Student: What is the target, and where does the binder sit?

Tutor: It is an ArsR-type helix-turn-helix protein from Deinococcus, possibly just one domain. The site is mostly helical, with neighbouring loops and a stretch of strand, and it mixes hydrophobic and charged side chains. All structures and binding changes here come from computation, and none has been observed experimentally.

Student: Here is the target sequence: MELQRVLSTPEELKKFADPTRMLLFRLLVGREGTLTQLGRALGLKPNLTLYHLRQLLELGLIEVVRHDDTGKHYRATALNVGISPTLRLRPEADPDSLTPPPSPAPPGGLPPLQERLHLADADRLALHAELAAVVARYAARQTPRADPCFVGVAVLSPLDGERGDP

And the starting minibinder, our first template: MSERLDFLKELEENAEDASPSELSKKLAEGFKRMIERIDFLSEEEKRFMKWEAEVKSPNYEEIFEFFRKR

Modelled complex:
């Protein structure tokens, strides 16, 4: 599984930029799902669910990881989907146009790690890669007998209004 | 029967009348509502995914802007 799949053509973006397909992809990050499970979770008829899954398959954003008596099991091939700078409407803002939101802490969990940093692009990318490697190392230690926990990592840019550029 | 996705379909149908910023906010709120109703997600997963939908809202805005232009 790769960290990010970058969409680089208008055709790819049109195939992904559908709220149902975006949610389907997101649900398959870190889990497997069958047509029936995903259709039920999203309240979609089987034909419509299959249509959306086929679009994600054509993009290479999901894959069939096994096929058994319950049917095909799908999984995401990447943790995230990005948009190529050549497709973005604000190309000069892309490298630094990120937003660290004021996040409420998840109740009952470990303290969230939140920090505002001033990193060069190379260091920001290295930080993200190191965090992904840590997550992957612990993912290899999974056991089917443990309750699941969900780990999300985001390295965000500030909102436009939070940039100090007059 | 399945009201979870009627909201998302309605959002797509209104895309021409709303600004990209309005659409991205509605999409994020729609994701939060759908996430809350998905039974196989733990409460911790629901909280994280709702937070994630909020922080990705500017990325949704850019997508809607792309489709408003030809």
């Amino acid at each position: 599984m790769e960290l990010q799949r970058v969409l680089s053509t208008p055709e790819e973006l049109k195939k992904f930029a559908d709220p149902t397909r975006m949610l389907l992809f997101r649900l398959l990050v870190g889990r497997e799902g069958t047509l029936t499970q995903l259709g039920r979770a999203l309240g979609l008829k089987p034909n419509l669910t299959l249509y959306h899954l086929r679009q994600l398959l054509e993009l290479g954003l999901i894959e069939v990881v096994r096929h058994d008596d319950t049917g095909k099991h799908y999984r995401a091939t990447a943790l995230n989907v990005g948009i190529s700078p050549t497709l973005r409407l604000r190309p000069e803002a892309d490298p630094d146009s990120l937003t660290p939101p004021p996040s409420p802490a998840p109740p009952g969990g470990l303290p969230p790690l939140q920090e505002r940093l001033h990193l060069a692009d190379a260091d920001r990318l290295a930080l993200h890669a190191e965090l992904a490697a840590v997550v992957a190392r612990y993912a290899a230690r999974q056991t089917p007998r443990a309750d699941p926990c969900f780990v999300g990592v985001a390295v965000l840019s500030p909102l436009d209004g939070e940039r100090g550029d007059p | 029967m399945s009201e979870r996705l009627d909201f998302l379909k309605e959002l797509e149908e209104n895309a021409e009348d709303a600004s990209p910023s309005e659409l991205s906010k509605k999409l994020a709120e729609g994701f939060k509502r759908m996430i809350e109703r998905i039974d196989f997600l733990s409460e911790e997963e629901k909280r994280f995914m709702k937070w994630e939908a909020e922080v990705k809202s500017p990325n949704y805005e850019e997508i809607f802007e792309f489709f408003r232009k030809r």

What does Y60E do?

Tutor: Computed binding goes down. The binder's Tyr60, in helix 3, lies against target Met22, and with glutamate the complex cannot be placed reliably. A charged group is probably a poor substitute for a ring beside that nonpolar side chain.

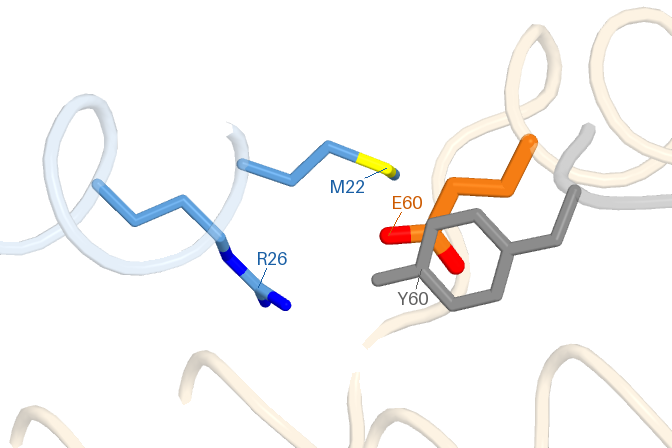
Y60E near target Met22 and Arg26, with the old side chain gray, the new one orange and target residues blue. These views use one predicted model apiece and draw its polar contacts as dashes; only those that persist from model to model count as bonds in the text.

Student: And F48T, in the same helix?

Tutor: Computed binding drops. The binder's Phe48 rests on target Gly152, and the threonine mutant has no dependable pose. The ring may supply bulk at the interface or within the binder.

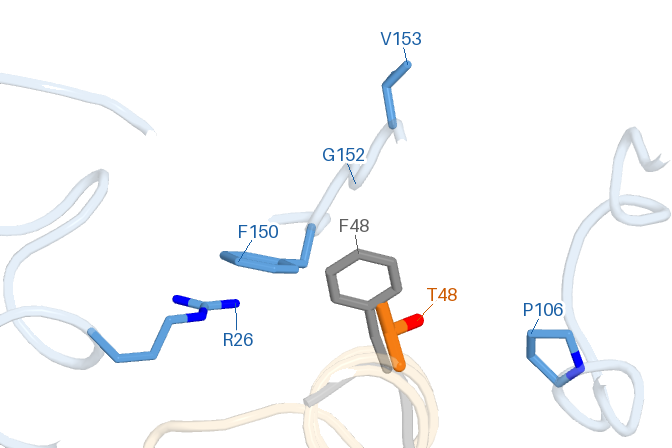
F48T laid onto the template's pose, near target Phe150, Gly152 and Val153.

Student: What about R4I, in helix 1?

Tutor: Computed binding goes up, and this becomes the template. The binder's Arg4 touched target Ala41 and hydrogen-bonded to its backbone. Ile4 instead meets target Thr20 and Leu44, where a branched hydrocarbon plausibly fits better. The binder also shifts, easing a like-charge approach between its Glu12 and target Asp18.

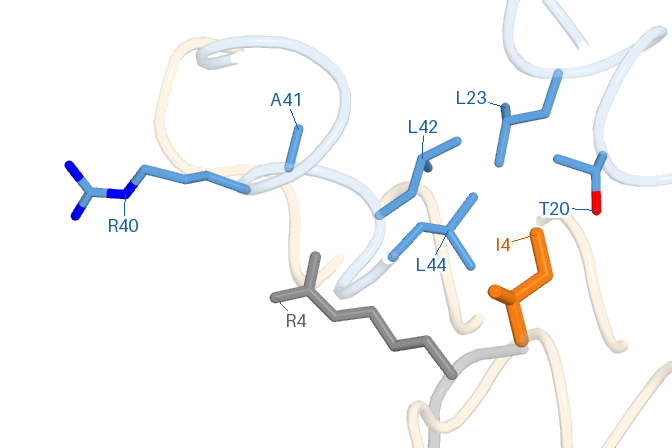
R4I among target Thr20, Ala41 and Leu44.

Student: How does E44L+I63M fare?

Tutor: Computed binding falls sharply, and the pose becomes uncertain. In helix 3, the binder's Glu44 only grazed target Pro148 and Phe150, while Ile63 sat against target Ile83. Disturbing that hydrophobic pairing could be costly, but the two mutations cannot be separated.

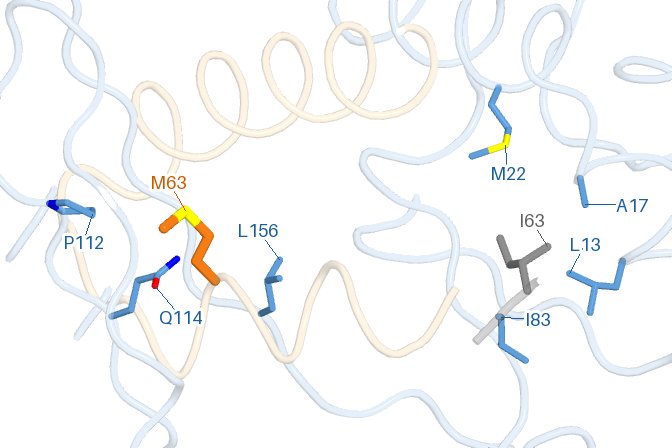
I63M laid onto the template's pose, near target Ala17, Met22 and Ile83.

Student: What happens with L8K+S21E?

Tutor: Computed binding rises, and both are carried forward. In helix 1, Lys8 keeps the leucine's contact with target Pro19 and adds a salt bridge to target Asp18. Lysine suits such a spot, having a nonpolar stem and a charged tip. Binder position 21, in helix 2, has no lasting target contact either way, so Lys8 is the likelier contributor, though it is not tested alone.

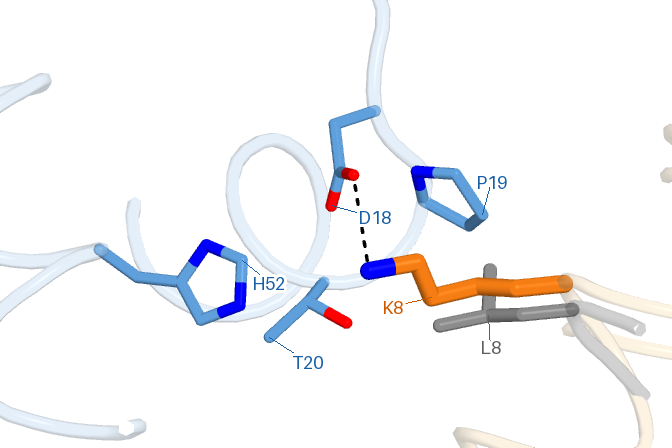
L8K beside target Asp18, Pro19 and Thr20.

Student: And M34I, in helix 2?

Tutor: Up goes computed binding, so Ile34 joins the template. Both side chains touch target Leu23, but now the binder's Ile35 reaches Leu23 too, and its Met49 meets target Leu27. The stiffer isoleucine may settle its neighbours onto this leucine patch.

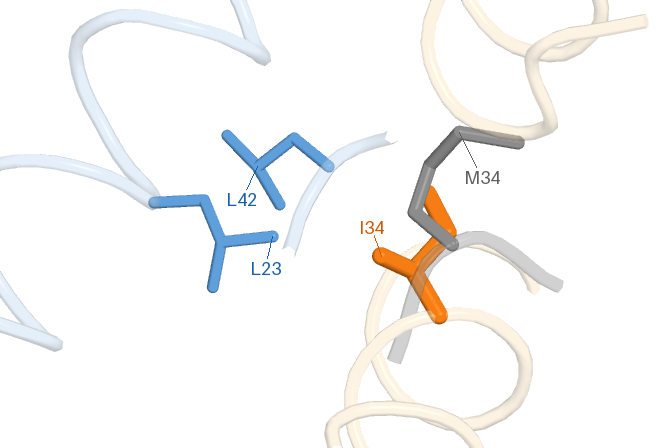
M34I next to target Leu23 and Leu42.

Student: What does R47A+P58G+I63L do in helix 3?

Tutor: It sends computed binding far down. The binder's Ile63 nestled among target Phe16, Ala17, Met22 and Ile83, whereas Leu63 holds none of them and the binder moves. Binder positions 47 and 58 have no consistent target contact before or after. Side-chain shape at 63 may matter, although the other mutations could alter the helix itself.

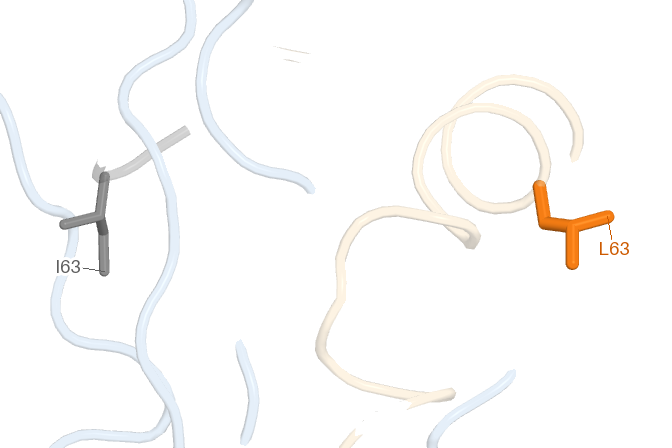
I63L with the old binder laid onto the new pose, and no target residue near enough to draw.

Student: How about W51I?

Tutor: There is a large fall in computed binding. Neither residue at this helix 3 position stays in touch with the target, so direct contacts do not explain it. The pose changes, and the binder's Glu61 and Glu62 lose their links to target Arg90 and Leu89, respectively. Perhaps tryptophan supports the binder's own fold.

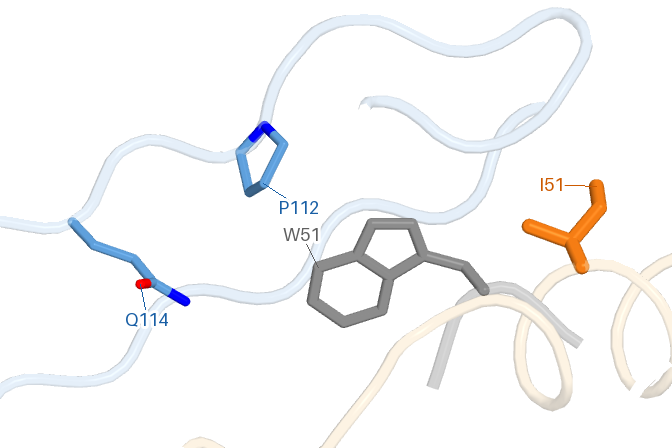
W51I with target Pro112 and Gln114.

Student: And L5E+M49L?

Tutor: Computed binding goes down. In helix 1, the binder's Leu5 touched target Leu44 and Leu48, and Glu5 keeps only Leu44. In helix 3, Met49 lay across target Arg26 and Leu27, which Leu49 hardly reaches. Methionine's longer reach may be useful, but this pair cannot assign the loss.

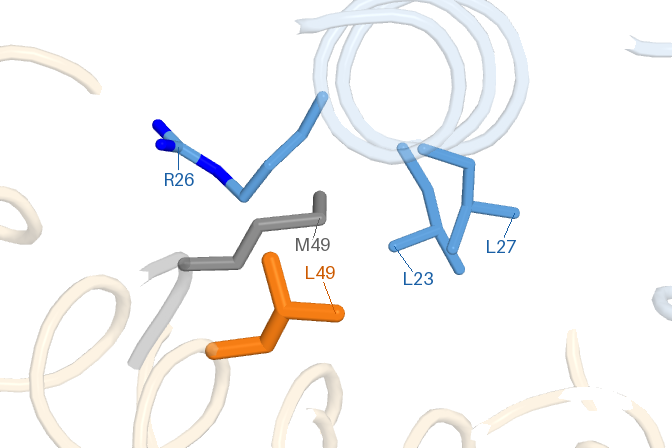
M49L near target Leu23, Arg26 and Leu27.

Student: What comes of L11Y+E52I+K56A?

Tutor: Computed binding drops steeply. In helix 3, Ile52 still touches target Arg26 but cannot make the glutamate's salt bridge. Ala56 removes a positive charge near that arginine, yet gives up the lysine's close contact with it and a hydrogen bond to target Asn80. In helix 1, Tyr11 loses the leucine's contact with target Pro19. Any of these could contribute.

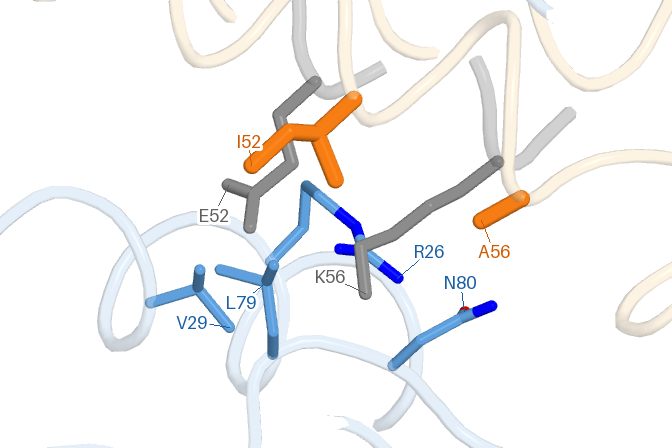
K56A and E52I near target Arg26 and Asn80.

Student: What about L5E+N59E+F64M?

Tutor: Computed binding goes up, and all three enter the template. The binder's Glu5 again keeps only target Leu44. In helix 3, Glu59 leans on target Ile83, which the shorter asparagine just brushed, and Met64 retains the phenylalanine's contacts with target Ala17, Pro19 and Met22. The binder's Tyr60 also gains target Phe16. No mutation earns the credit alone, but Glu5 is evidently tolerable in this company.

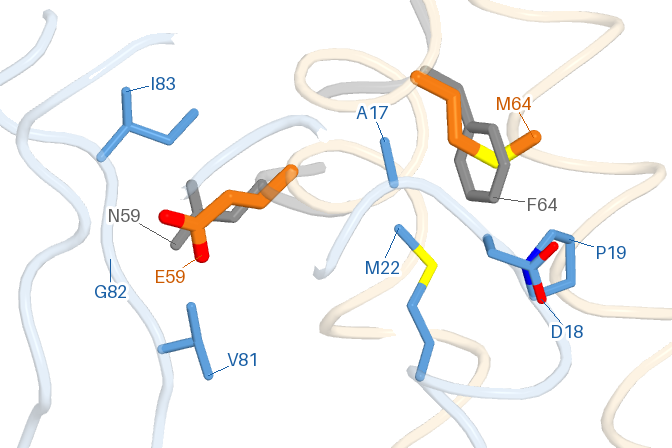
F64M and N59E with target Ala17, Pro19, Met22 and Ile83.

Student: And F48I+E59I+E62Q, all in helix 3?

Tutor: That lowers computed binding. Ile59 scarcely meets target Ile83, and Gln62 leaves the glutamate's partners, target Leu89 and Arg90, for Ile83. Binder position 48 now has no stable contact with either side chain. The binder shifts, and its Lys56 loses target Asn80. Removing negative charge near Arg90 may be part of the cost.

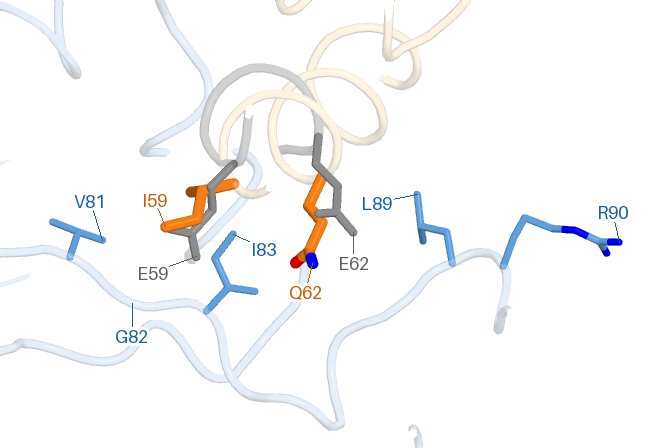
E62Q and E59I near target Ile83, Leu89 and Arg90.

Student: How does E52F+E62F+M64F come out?

Tutor: Computed binding goes down a long way. The binder's Phe52 touches target Arg26 without a salt bridge, Phe62 trades target Leu89 and Arg90 for Ile83 and Arg88, and Phe64 holds no target residue in the shifted pose. Phenylalanine at 64 made good contacts in earlier templates, so the loss of the two glutamates is the stronger suspect.

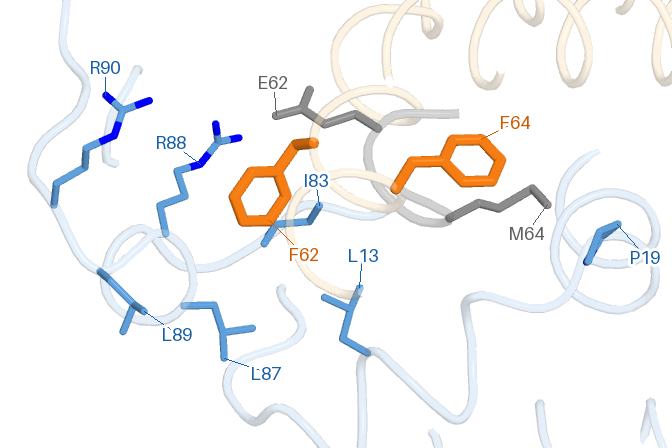
E62F and M64F with target Pro19, Ile83, Arg88, Leu89 and Arg90.

Student: What does E5L+N14K do in helix 1?

Tutor: Computed binding declines. The binder's Leu5 regains target Leu48 alongside Leu44, and position 14 stays off the target. Elsewhere, the binder's Ile38 loses target Ala41 and its Tyr60 loses target Phe16, while other contacts appear. The contacts give no clear explanation.

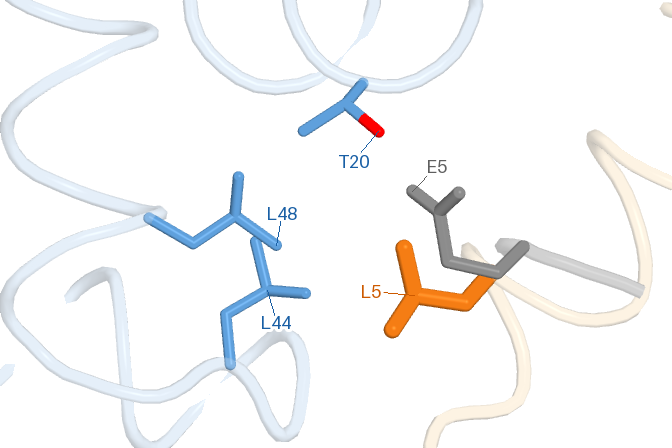
E5L beside target Thr20, Leu44 and Leu48.

Student: And I38L?

Tutor: Down goes computed binding. In the loop after helix 2, the binder's Ile38 spans target Leu27 and Ala41, while Leu38 keeps only Leu27. Its Lys56 also slips off target Arg26. The two isomers are similarly hydrophobic, so the position of the branch probably matters.

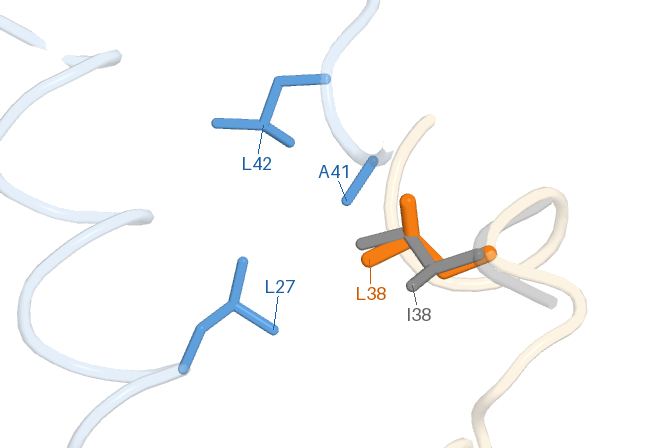
I38L with the old binder laid onto the new pose, near target Leu27, Ala41 and Leu42.

Student: What happens with I4A+M64E?

Tutor: Computed binding falls heavily, with no trustworthy pose. The binder's Ile4 covered target Thr20 and Leu44, and its Met64 covered target Ala17, Pro19 and Met22. Shrinking one and charging the other probably weakens both largely nonpolar patches, in unknown proportion.

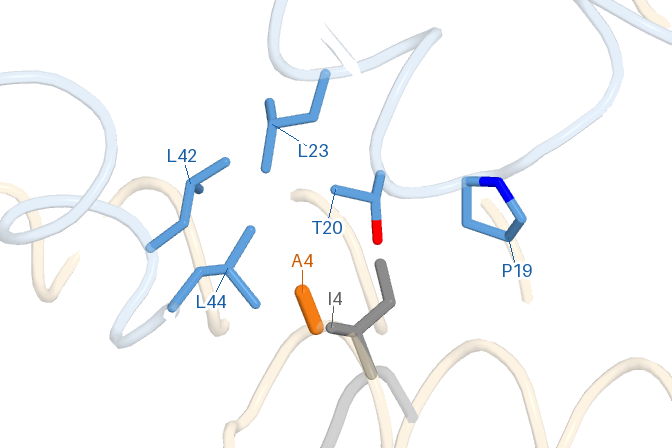
I4A near target Thr20, Leu23 and Leu44.

Student: How about E5F+K56F+M64Y?

Tutor: The result is a steep drop in computed binding. The binder's Phe5 adds target Leu48 to Leu44, but the pose moves. Phe56 loses the lysine's contacts with target Arg26 and Asn80, and Tyr64 loses the methionine's with target Ala17, Pro19 and Met22. The binder's Tyr60 and Ile63 also leave target Phe16. A local gain in helix 1 apparently cannot offset a loosened helix 3.

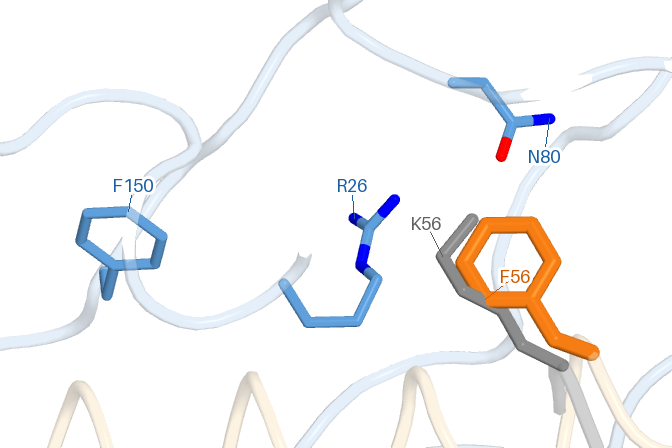
K56F with target Arg26, Asn80 and Phe150.

Student: And E52N?

Tutor: Computed binding goes far down, and the complex no longer has a reliable arrangement. The binder's Glu52 formed a salt bridge with target Arg26, which the shorter, neutral asparagine cannot do. This mutation stands alone and agrees with the isoleucine and phenylalanine mutants, suggesting that the charge pair is an anchor.

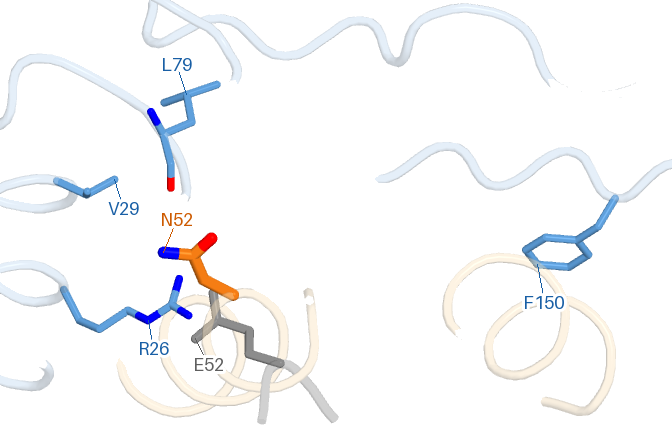
E52N near target Arg26, Val29 and Leu79.

Student: Which design is best overall?

Tutor: The template carrying R4I+L5E+L8K+S21E+M34I+N59E+F64M. Its computed binding is far above the starting design's, and its interface is predicted with confidence.

Its sequence is: MSEIEDFKKELEENAEDASPEELSKKLAEGFKRIIERIDFLSEEEKRFMKWEAEVKSPEYEEIMEFFRKR

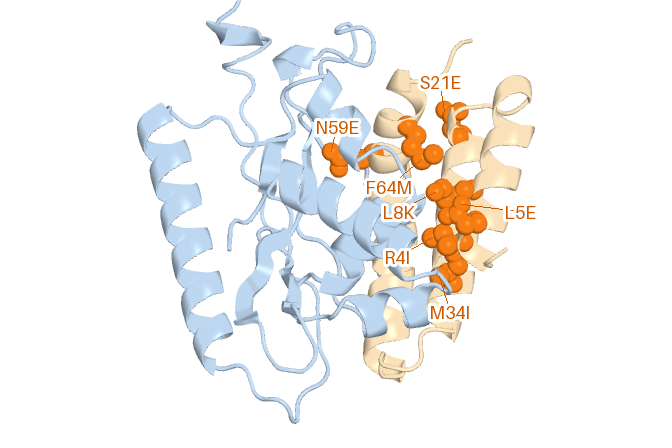
The whole final complex, with the target pale blue, the binder pale orange and side chains that differ from the start as orange spheres.

Student: So what does this target want from a binder?

Tutor: The predictions favor well-fitted hydrophobic side chains with a few well-placed charges. In helix 3, the binder's Tyr60, Ile63 and Met64 cover the patch around target Phe16, Ala17, Pro19 and Met22, while Phe66 and Phe67 extend to target Pro10 and Leu13. The binder's Phe31, Ile34, Ile38, Phe40 and Met49 cover the area around target Leu23 and Leu27, and its Ile4 meets target Thr20 and Leu44. Isoleucine at 4, 34 and 38 is supported by single mutations.

Among the charges, the best evidence is for binder Glu52 facing target Arg26. The favored design also pairs its Lys8 with target Asp18 and its Glu45 with target Arg31, and keeps Lys56 by target Asn80 and Glu62 by target Arg90.

The predictions argue against neutralizing binder position 52, putting glutamate at 60, treating leucine as interchangeable with isoleucine, or adding rings wholesale. They also favor keeping the binder's Phe48 and Trp51, even though neither holds a steady target contact in the final design.